The target is a signal transducing protein from Flavobacteriia: MKKEHENLKFVTLETFSNLWTAEVVKNRLMEEGIRAHIANPYVNYSFGPTVLEGFRLQVEQDQFLKALNIYKNTLQD

The starting antibody Fv, numbered sequentially along each chain, is: VH: QVQLQESGAGLVKPSETLSLTCGVAGGILPGFWESWIRQPPGKGLEWIGEIDEDGTTNYNPSLKSRVTISVDTSKSQFSLKLSSVTAADTAVYYCARTLHTYSSYGLVLYWGQGTLVTVSS VL: DIQMTQSPSILSASVGDRVTITCRASQSIGKNLAWYQQKPGKAPTLVIYDTSNKMSGVPSRFSGTESGTEFTLTISSLQPDDFATYYCQQTYSYPLTFGQGTKLEIK

All structures and binding outcomes here come from prediction rather than measurement.

Carrying heavy Y105D, heavy L109I and light S56N, the binder is predicted to attach about as firmly as the starting design, which remains the parent sequence. Heavy Asp105 trades the tyrosine's packing on target Lys2 and His5, and its hydrogen bond to the Lys3 backbone, for a salt bridge with Lys3. Heavy Ile109 still meets target Phe64, and light Asn56 keeps the hydrogen bonds to target Asn69 and Asn73.

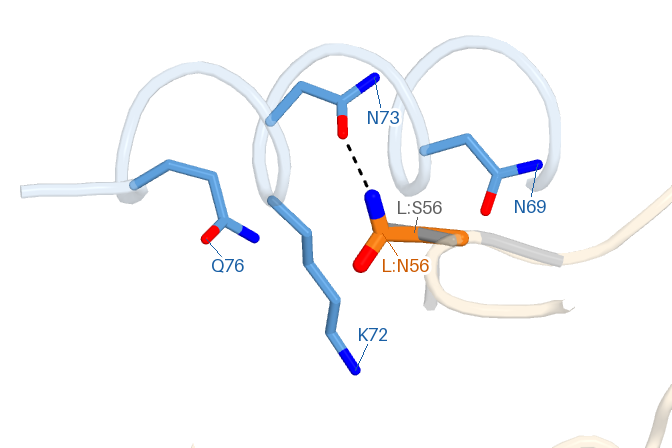
Light S56N, old side chain gray and new orange, beside target Asn69, Lys72 and Asn73 in blue. Only one of the repeated predictions is pictured each time, with dashes for its possible hydrogen bonds; the description keeps to bonds found in a majority of the models.

If heavy S104V, Y105W and L109N were made, binding would probably be severely compromised. No reliable complex emerges. Heavy Ser104 has no lasting contact to lose, but heavy Leu109 lies against target Phe64, where a polar amide may be a poor substitute.

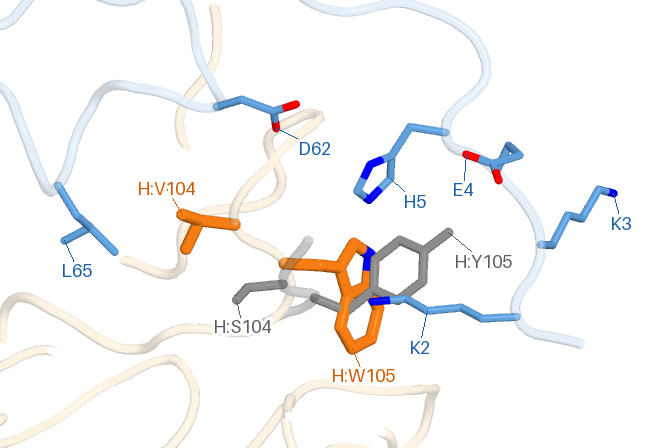
Heavy Y105W and S104V, overlaid on the parent pose, near target Lys2, Lys3 and His5.

Owing to heavy L99I, H100S and T101R, the modelled complex strengthens, and this variant becomes the parent sequence. Heavy Ile99 keeps the contact with target Phe64 and exchanges Leu65 for Gln61. Heavy Ser100 retains the backbone hydrogen bond to target Gln61 and adds packing on His5, while heavy Arg101 reaches beyond target Asp62 to Leu65. This broader coverage may explain the gain.

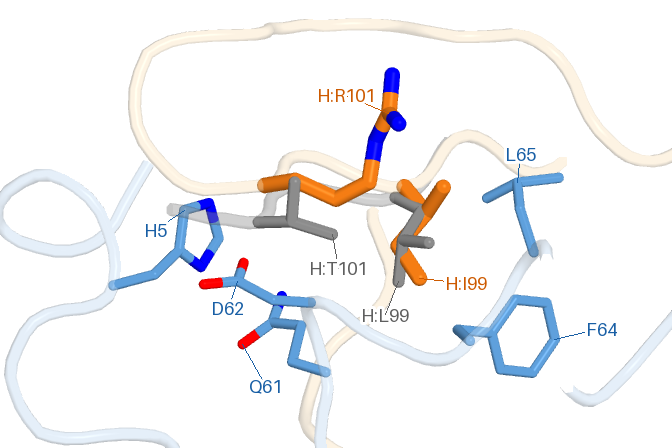
Heavy T101R and L99I with target Gln61, Asp62, Phe64 and Leu65.

Carrying heavy D54E, heavy R101K and light Y49N, the binder is expected to attach less firmly. Heavy residue 54 stays out of contact. Heavy Lys101 still meets target Asp62 but leaves Leu65, as do heavy Leu109 and light Met55. Although light Asn49 still touches that leucine, thinner cover over its nonpolar surface is a plausible cause.

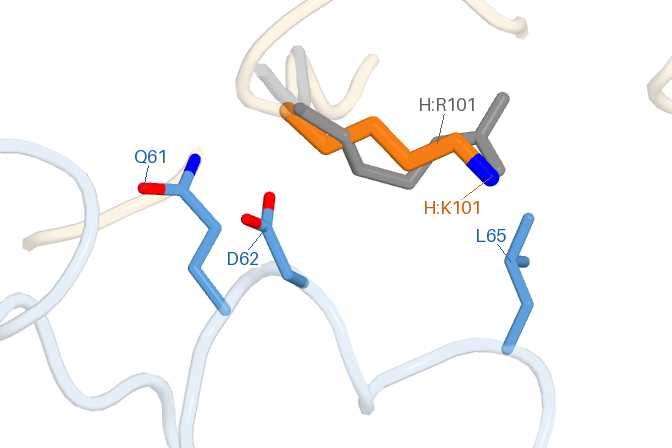
Heavy R101K with target Gln61, Asp62 and Leu65.

If heavy L29N, heavy R101L and light M55E were made, binding would probably be greatly impaired. The variant cannot be placed with confidence. In the parent sequence, heavy Leu29 rests on target Thr12, and both heavy Arg101 and light Met55 on target Leu65. An amide and a carboxylate may suit such packing sites poorly.

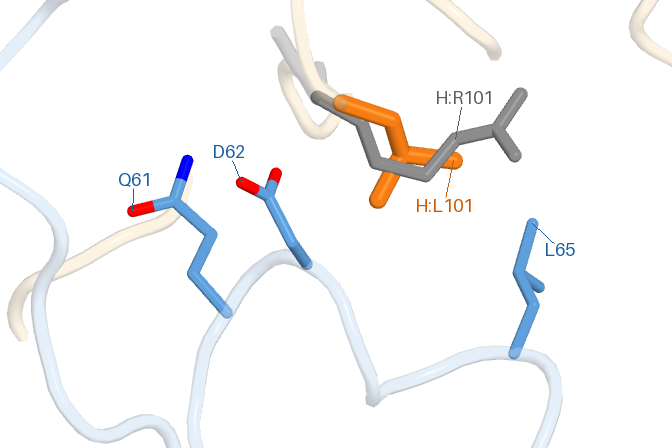
Heavy R101L near target Gln61, Asp62 and Leu65.

Owing to heavy F32I, heavy W33L and light S56E, the predicted complex weakens sharply and its geometry becomes uncertain. Heavy Phe32 gives up the ring that lies on target Val11 and Phe64, and a charge replaces light Ser56 beside target Asn69 and Asn73. Heavy Trp33 has no persistent target contact but might support its loop.

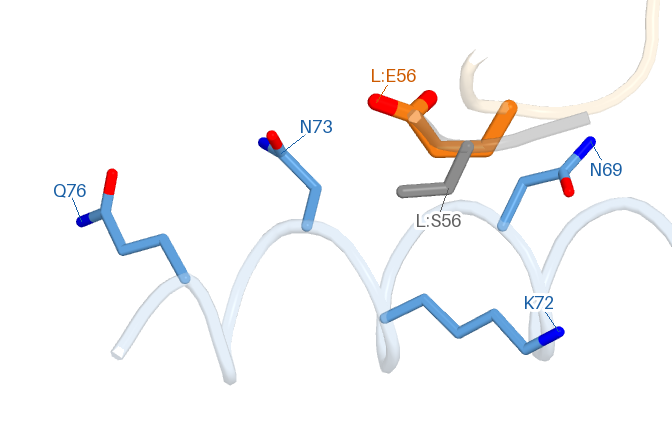
Light S56E near target Asn69, Lys72 and Asn73.

Carrying heavy G27Y, N58Y and Y105A, the binder is predicted to attach far less firmly. Previously uninvolved positions now reach the target: heavy Tyr27 meets target Glu53, and heavy Tyr58 grazes target Glu4, which heavy residue 105 leaves. The binder shifts, pairing heavy Glu53 with target Lys9 and heavy Tyr102 with target Leu8, but lifting heavy Leu29 off target Thr12. The new contacts apparently do not repay the displacement.

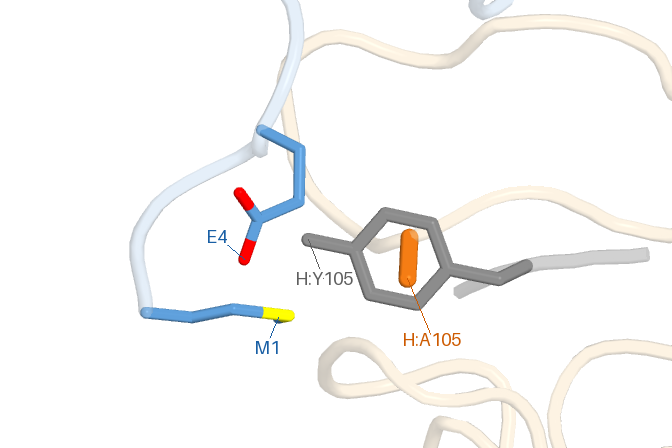
Heavy Y105A with target Met1 and Glu4.

If heavy D52Y, heavy I99T and light S56D were made, binding would probably suffer badly. No dependable arrangement is found. Heavy Asp52 makes no regular contact, but threonine at heavy 99 would bring a hydroxyl against target Phe64, and light Asp56 a charge beside target Asn69 and Asn73. Either could be costly.

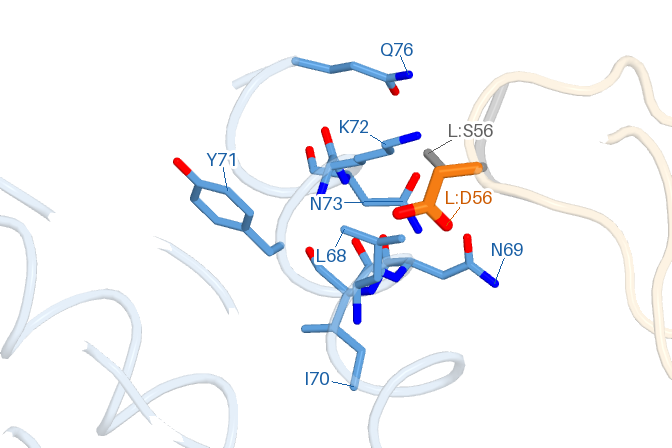
Light S56D, overlaid on the parent pose, near target Asn69, Lys72 and Asn73.

Owing to heavy G31R, D52E and Y105F, the computed complex weakens. Heavy Gly31 makes a backbone hydrogen bond to target Gln61; arginine instead lies against target Val11 and Lys9, where the neighbouring positive charges may repel. Heavy residue 52 remains disengaged, and heavy Phe105 merely brushes target Lys3 instead of Glu4.

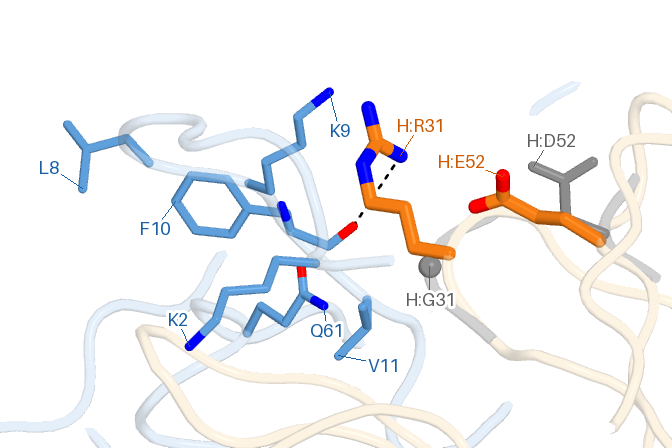
Heavy G31R and D52E with target Lys9, Val11 and Gln61.

Carrying heavy F32L, Y105G and Y110R, the binder is expected to attach much less firmly. Its placement is unresolved. Both tyrosines only skim the target in the parent sequence, so loss of the heavy Phe32 ring from target Val11 and Phe64 is the more obvious suspect, though glycine could also loosen CDR-H3.

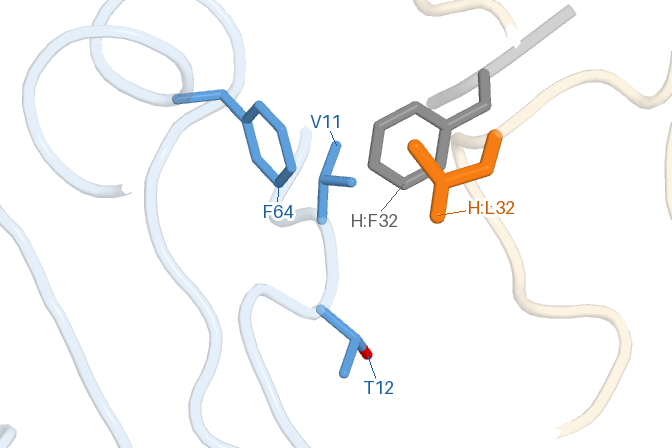
Heavy F32L near target Val11, Thr12 and Phe64.

If heavy E34Y, I99L and Y105D were made, binding would probably be compromised. Heavy residue 34 stays clear of the target. Heavy Leu99 moves back from target Gln61 to Leu65, while heavy Leu109 and light Met55 lose that leucine. A new salt bridge from heavy Asp105 to target Lys2 seems insufficient compensation.

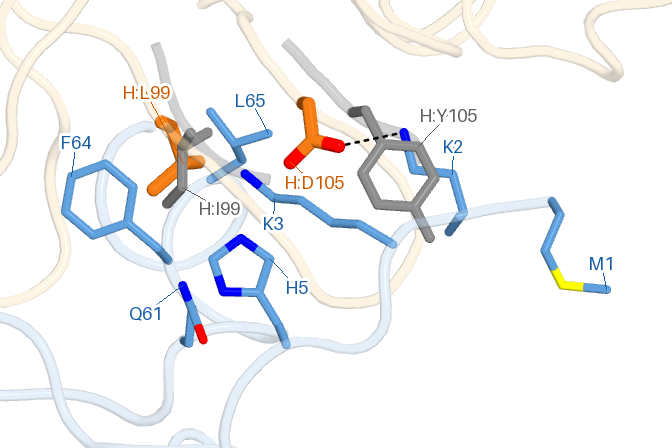
Heavy I99L and Y105D with target Lys2, Gln61, Phe64 and Leu65.

Owing to heavy R101I, light Y49F and light M55S, the modelled complex weakens. Heavy Ile101 and light Phe49 preserve their predecessors' contacts, but the short light Ser55 no longer reaches target Leu65. The binder moves, and light Ser56 loses its hydrogen bonds to target Asn69 and Asn73, suggesting that the methionine helps seat this loop.

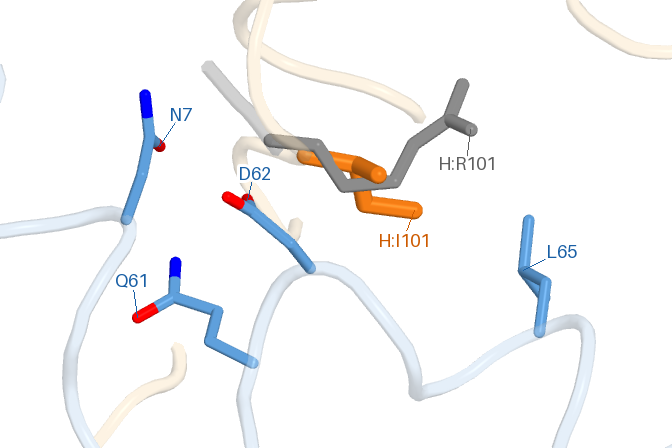
Heavy R101I with target Gln61, Asp62 and Leu65.

Carrying heavy S100N, Y102S and L109F, the binder is predicted to attach more firmly, and this variant becomes the parent sequence. Heavy Ser102 keeps the backbone hydrogen bond to target Asp62 and adds one through its hydroxyl, a good partner for a carboxylate and a possible source of the gain. Heavy Asn100 holds target Gln61 but leaves His5, and heavy Phe109 leaves target Leu65 but brings an aromatic ring to Phe64.

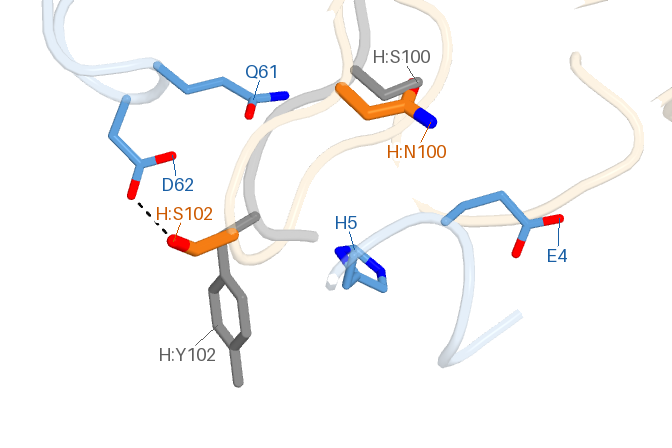
Heavy Y102S and S100N with target His5, Gln61 and Asp62.

If heavy G31N, heavy F109Y and light Y49A were made, binding would probably be drastically reduced. No convincing complex results. Alanine removes the light Tyr49 ring from target Leu65, heavy Tyr109 adds a hydroxyl near target Phe64, and heavy Asn31 adds bulk near target Val11 and Gln61. Any of these might disturb the fit.

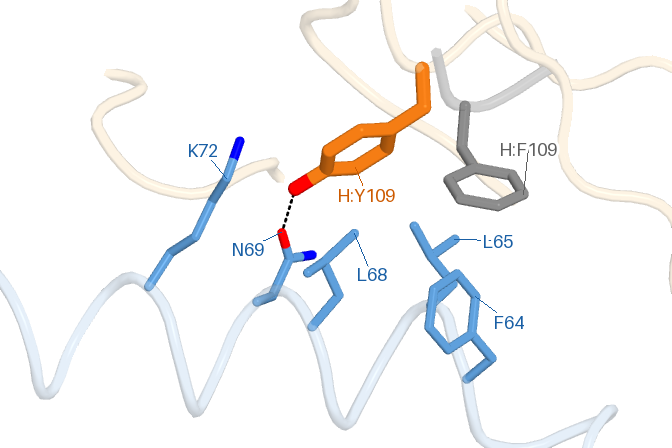
Heavy F109Y near target Phe64, Leu65 and Leu68.

Owing to heavy R101T, L107I and Y110I, the predicted complex strengthens, and all three pass into the parent sequence. Heavy Thr101 still meets target Asp62 and heavy Ile107 target Leu65, while heavy residue 110 loses its faint touch on target Leu68 and Lys72. The benefit may be indirect: heavy Ile99 and Phe109 now close onto target Leu65 as light Met55 leaves it.

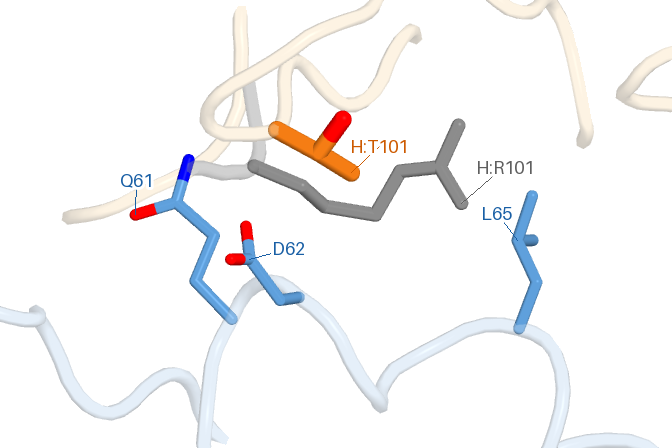
Heavy R101T with target Gln61, Asp62 and Leu65.

Carrying heavy F32S, S102W and F109M, the binder is expected to attach far less firmly. No trustworthy structure is obtained. The substitutions remove the aromatic rings lying against target Phe64 and replace the hydroxyl bonded to target Asp62 with a bulky indole, plausibly harming nonpolar and polar recognition together.

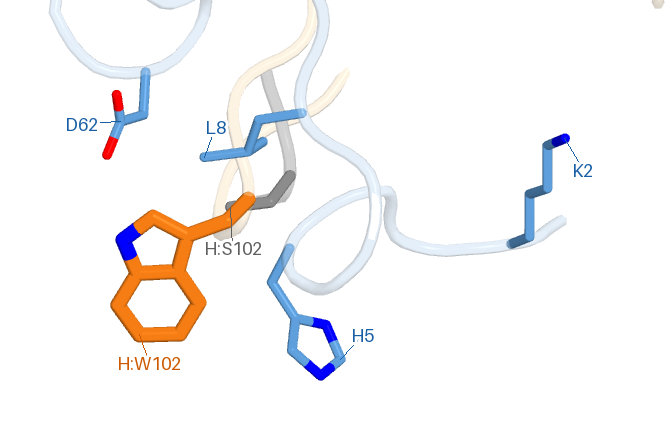
Heavy S102W near target His5, Leu8 and Asp62.

If heavy F32L, I99A and F109E were made, binding would probably be severely compromised. The binder shifts, with heavy Leu32 losing target Val11 and heavy Ala99 losing target Gln61 and Phe64. Heavy Glu109 still touches target Phe64, Leu65 and Leu68, but holding a carboxylate against this nonpolar patch likely carries a desolvation cost.

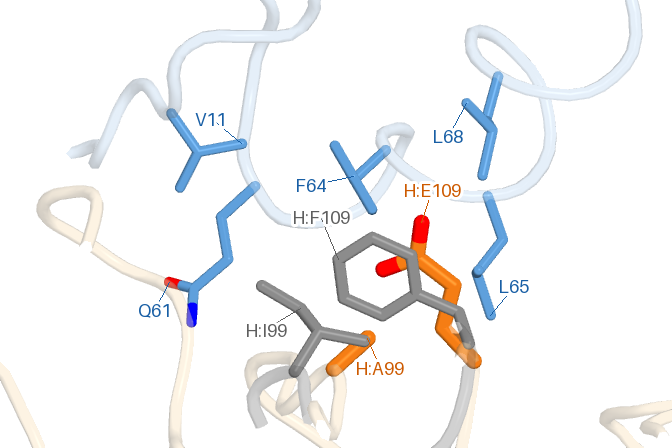
Heavy F109E and I99A with target Gln61, Phe64, Leu65 and Leu68.

The best design overall carries heavy L99I, H100N, Y102S, L107I, L109F and Y110I, with heavy Thr101 restored and the light chain unchanged. It is predicted to bind far better than the starting design, through a confidently modelled interface: VH: QVQLQESGAGLVKPSETLSLTCGVAGGILPGFWESWIRQPPGKGLEWIGEIDEDGTTNYNPSLKSRVTISVDTSKSQFSLKLSSVTAADTAVYYCARTINTSSSYGIVFIWGQGTLVTVSS VL: DIQMTQSPSILSASVGDRVTITCRASQSIGKNLAWYQQKPGKAPTLVIYDTSNKMSGVPSRFSGTESGTEFTLTISSLQPDDFATYYCQQTYSYPLTFGQGTKLEIK

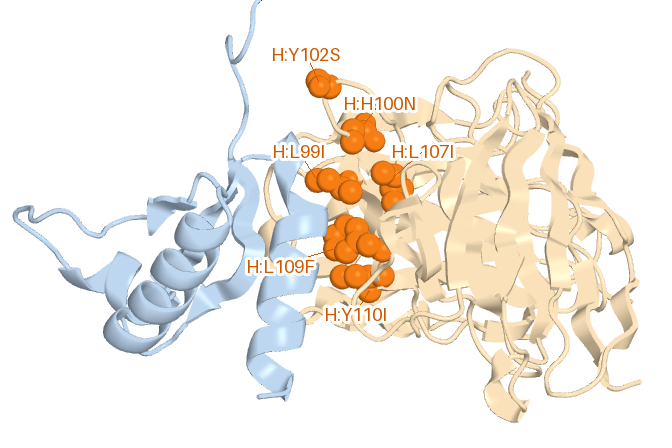
The final complex, target pale blue and binder pale orange, with side chains that differ from the start as orange spheres.

The predictions favor close nonpolar packing around target Phe64, Leu65 and Leu68, supplied by heavy Phe32, Ile99, Ile107 and Phe109 and light Tyr49. Heavy Phe32 and Leu29 extend that cover to target Val11 and Thr12. Around it, they favor neutral hydrogen-bonding partners: the heavy Asn100 backbone for target Gln61, a small hydroxyl at heavy 102 for target Asp62, and the light Lys54 backbone with light Ser56 for target Asn69 and Asn73. Asparagine appears tolerated at light 56, and either threonine or arginine at heavy 101.

Because substitutions come in groups, individual effects remain inferences. The predictions nonetheless disfavor variants that replace heavy Phe32, light Tyr49 or light Met55, shrink heavy 99, enlarge heavy Gly31, or put a polar group at heavy 109 or an acid at light 56. Variants that add salt bridges to the target's N-terminal lysines show no computed gain.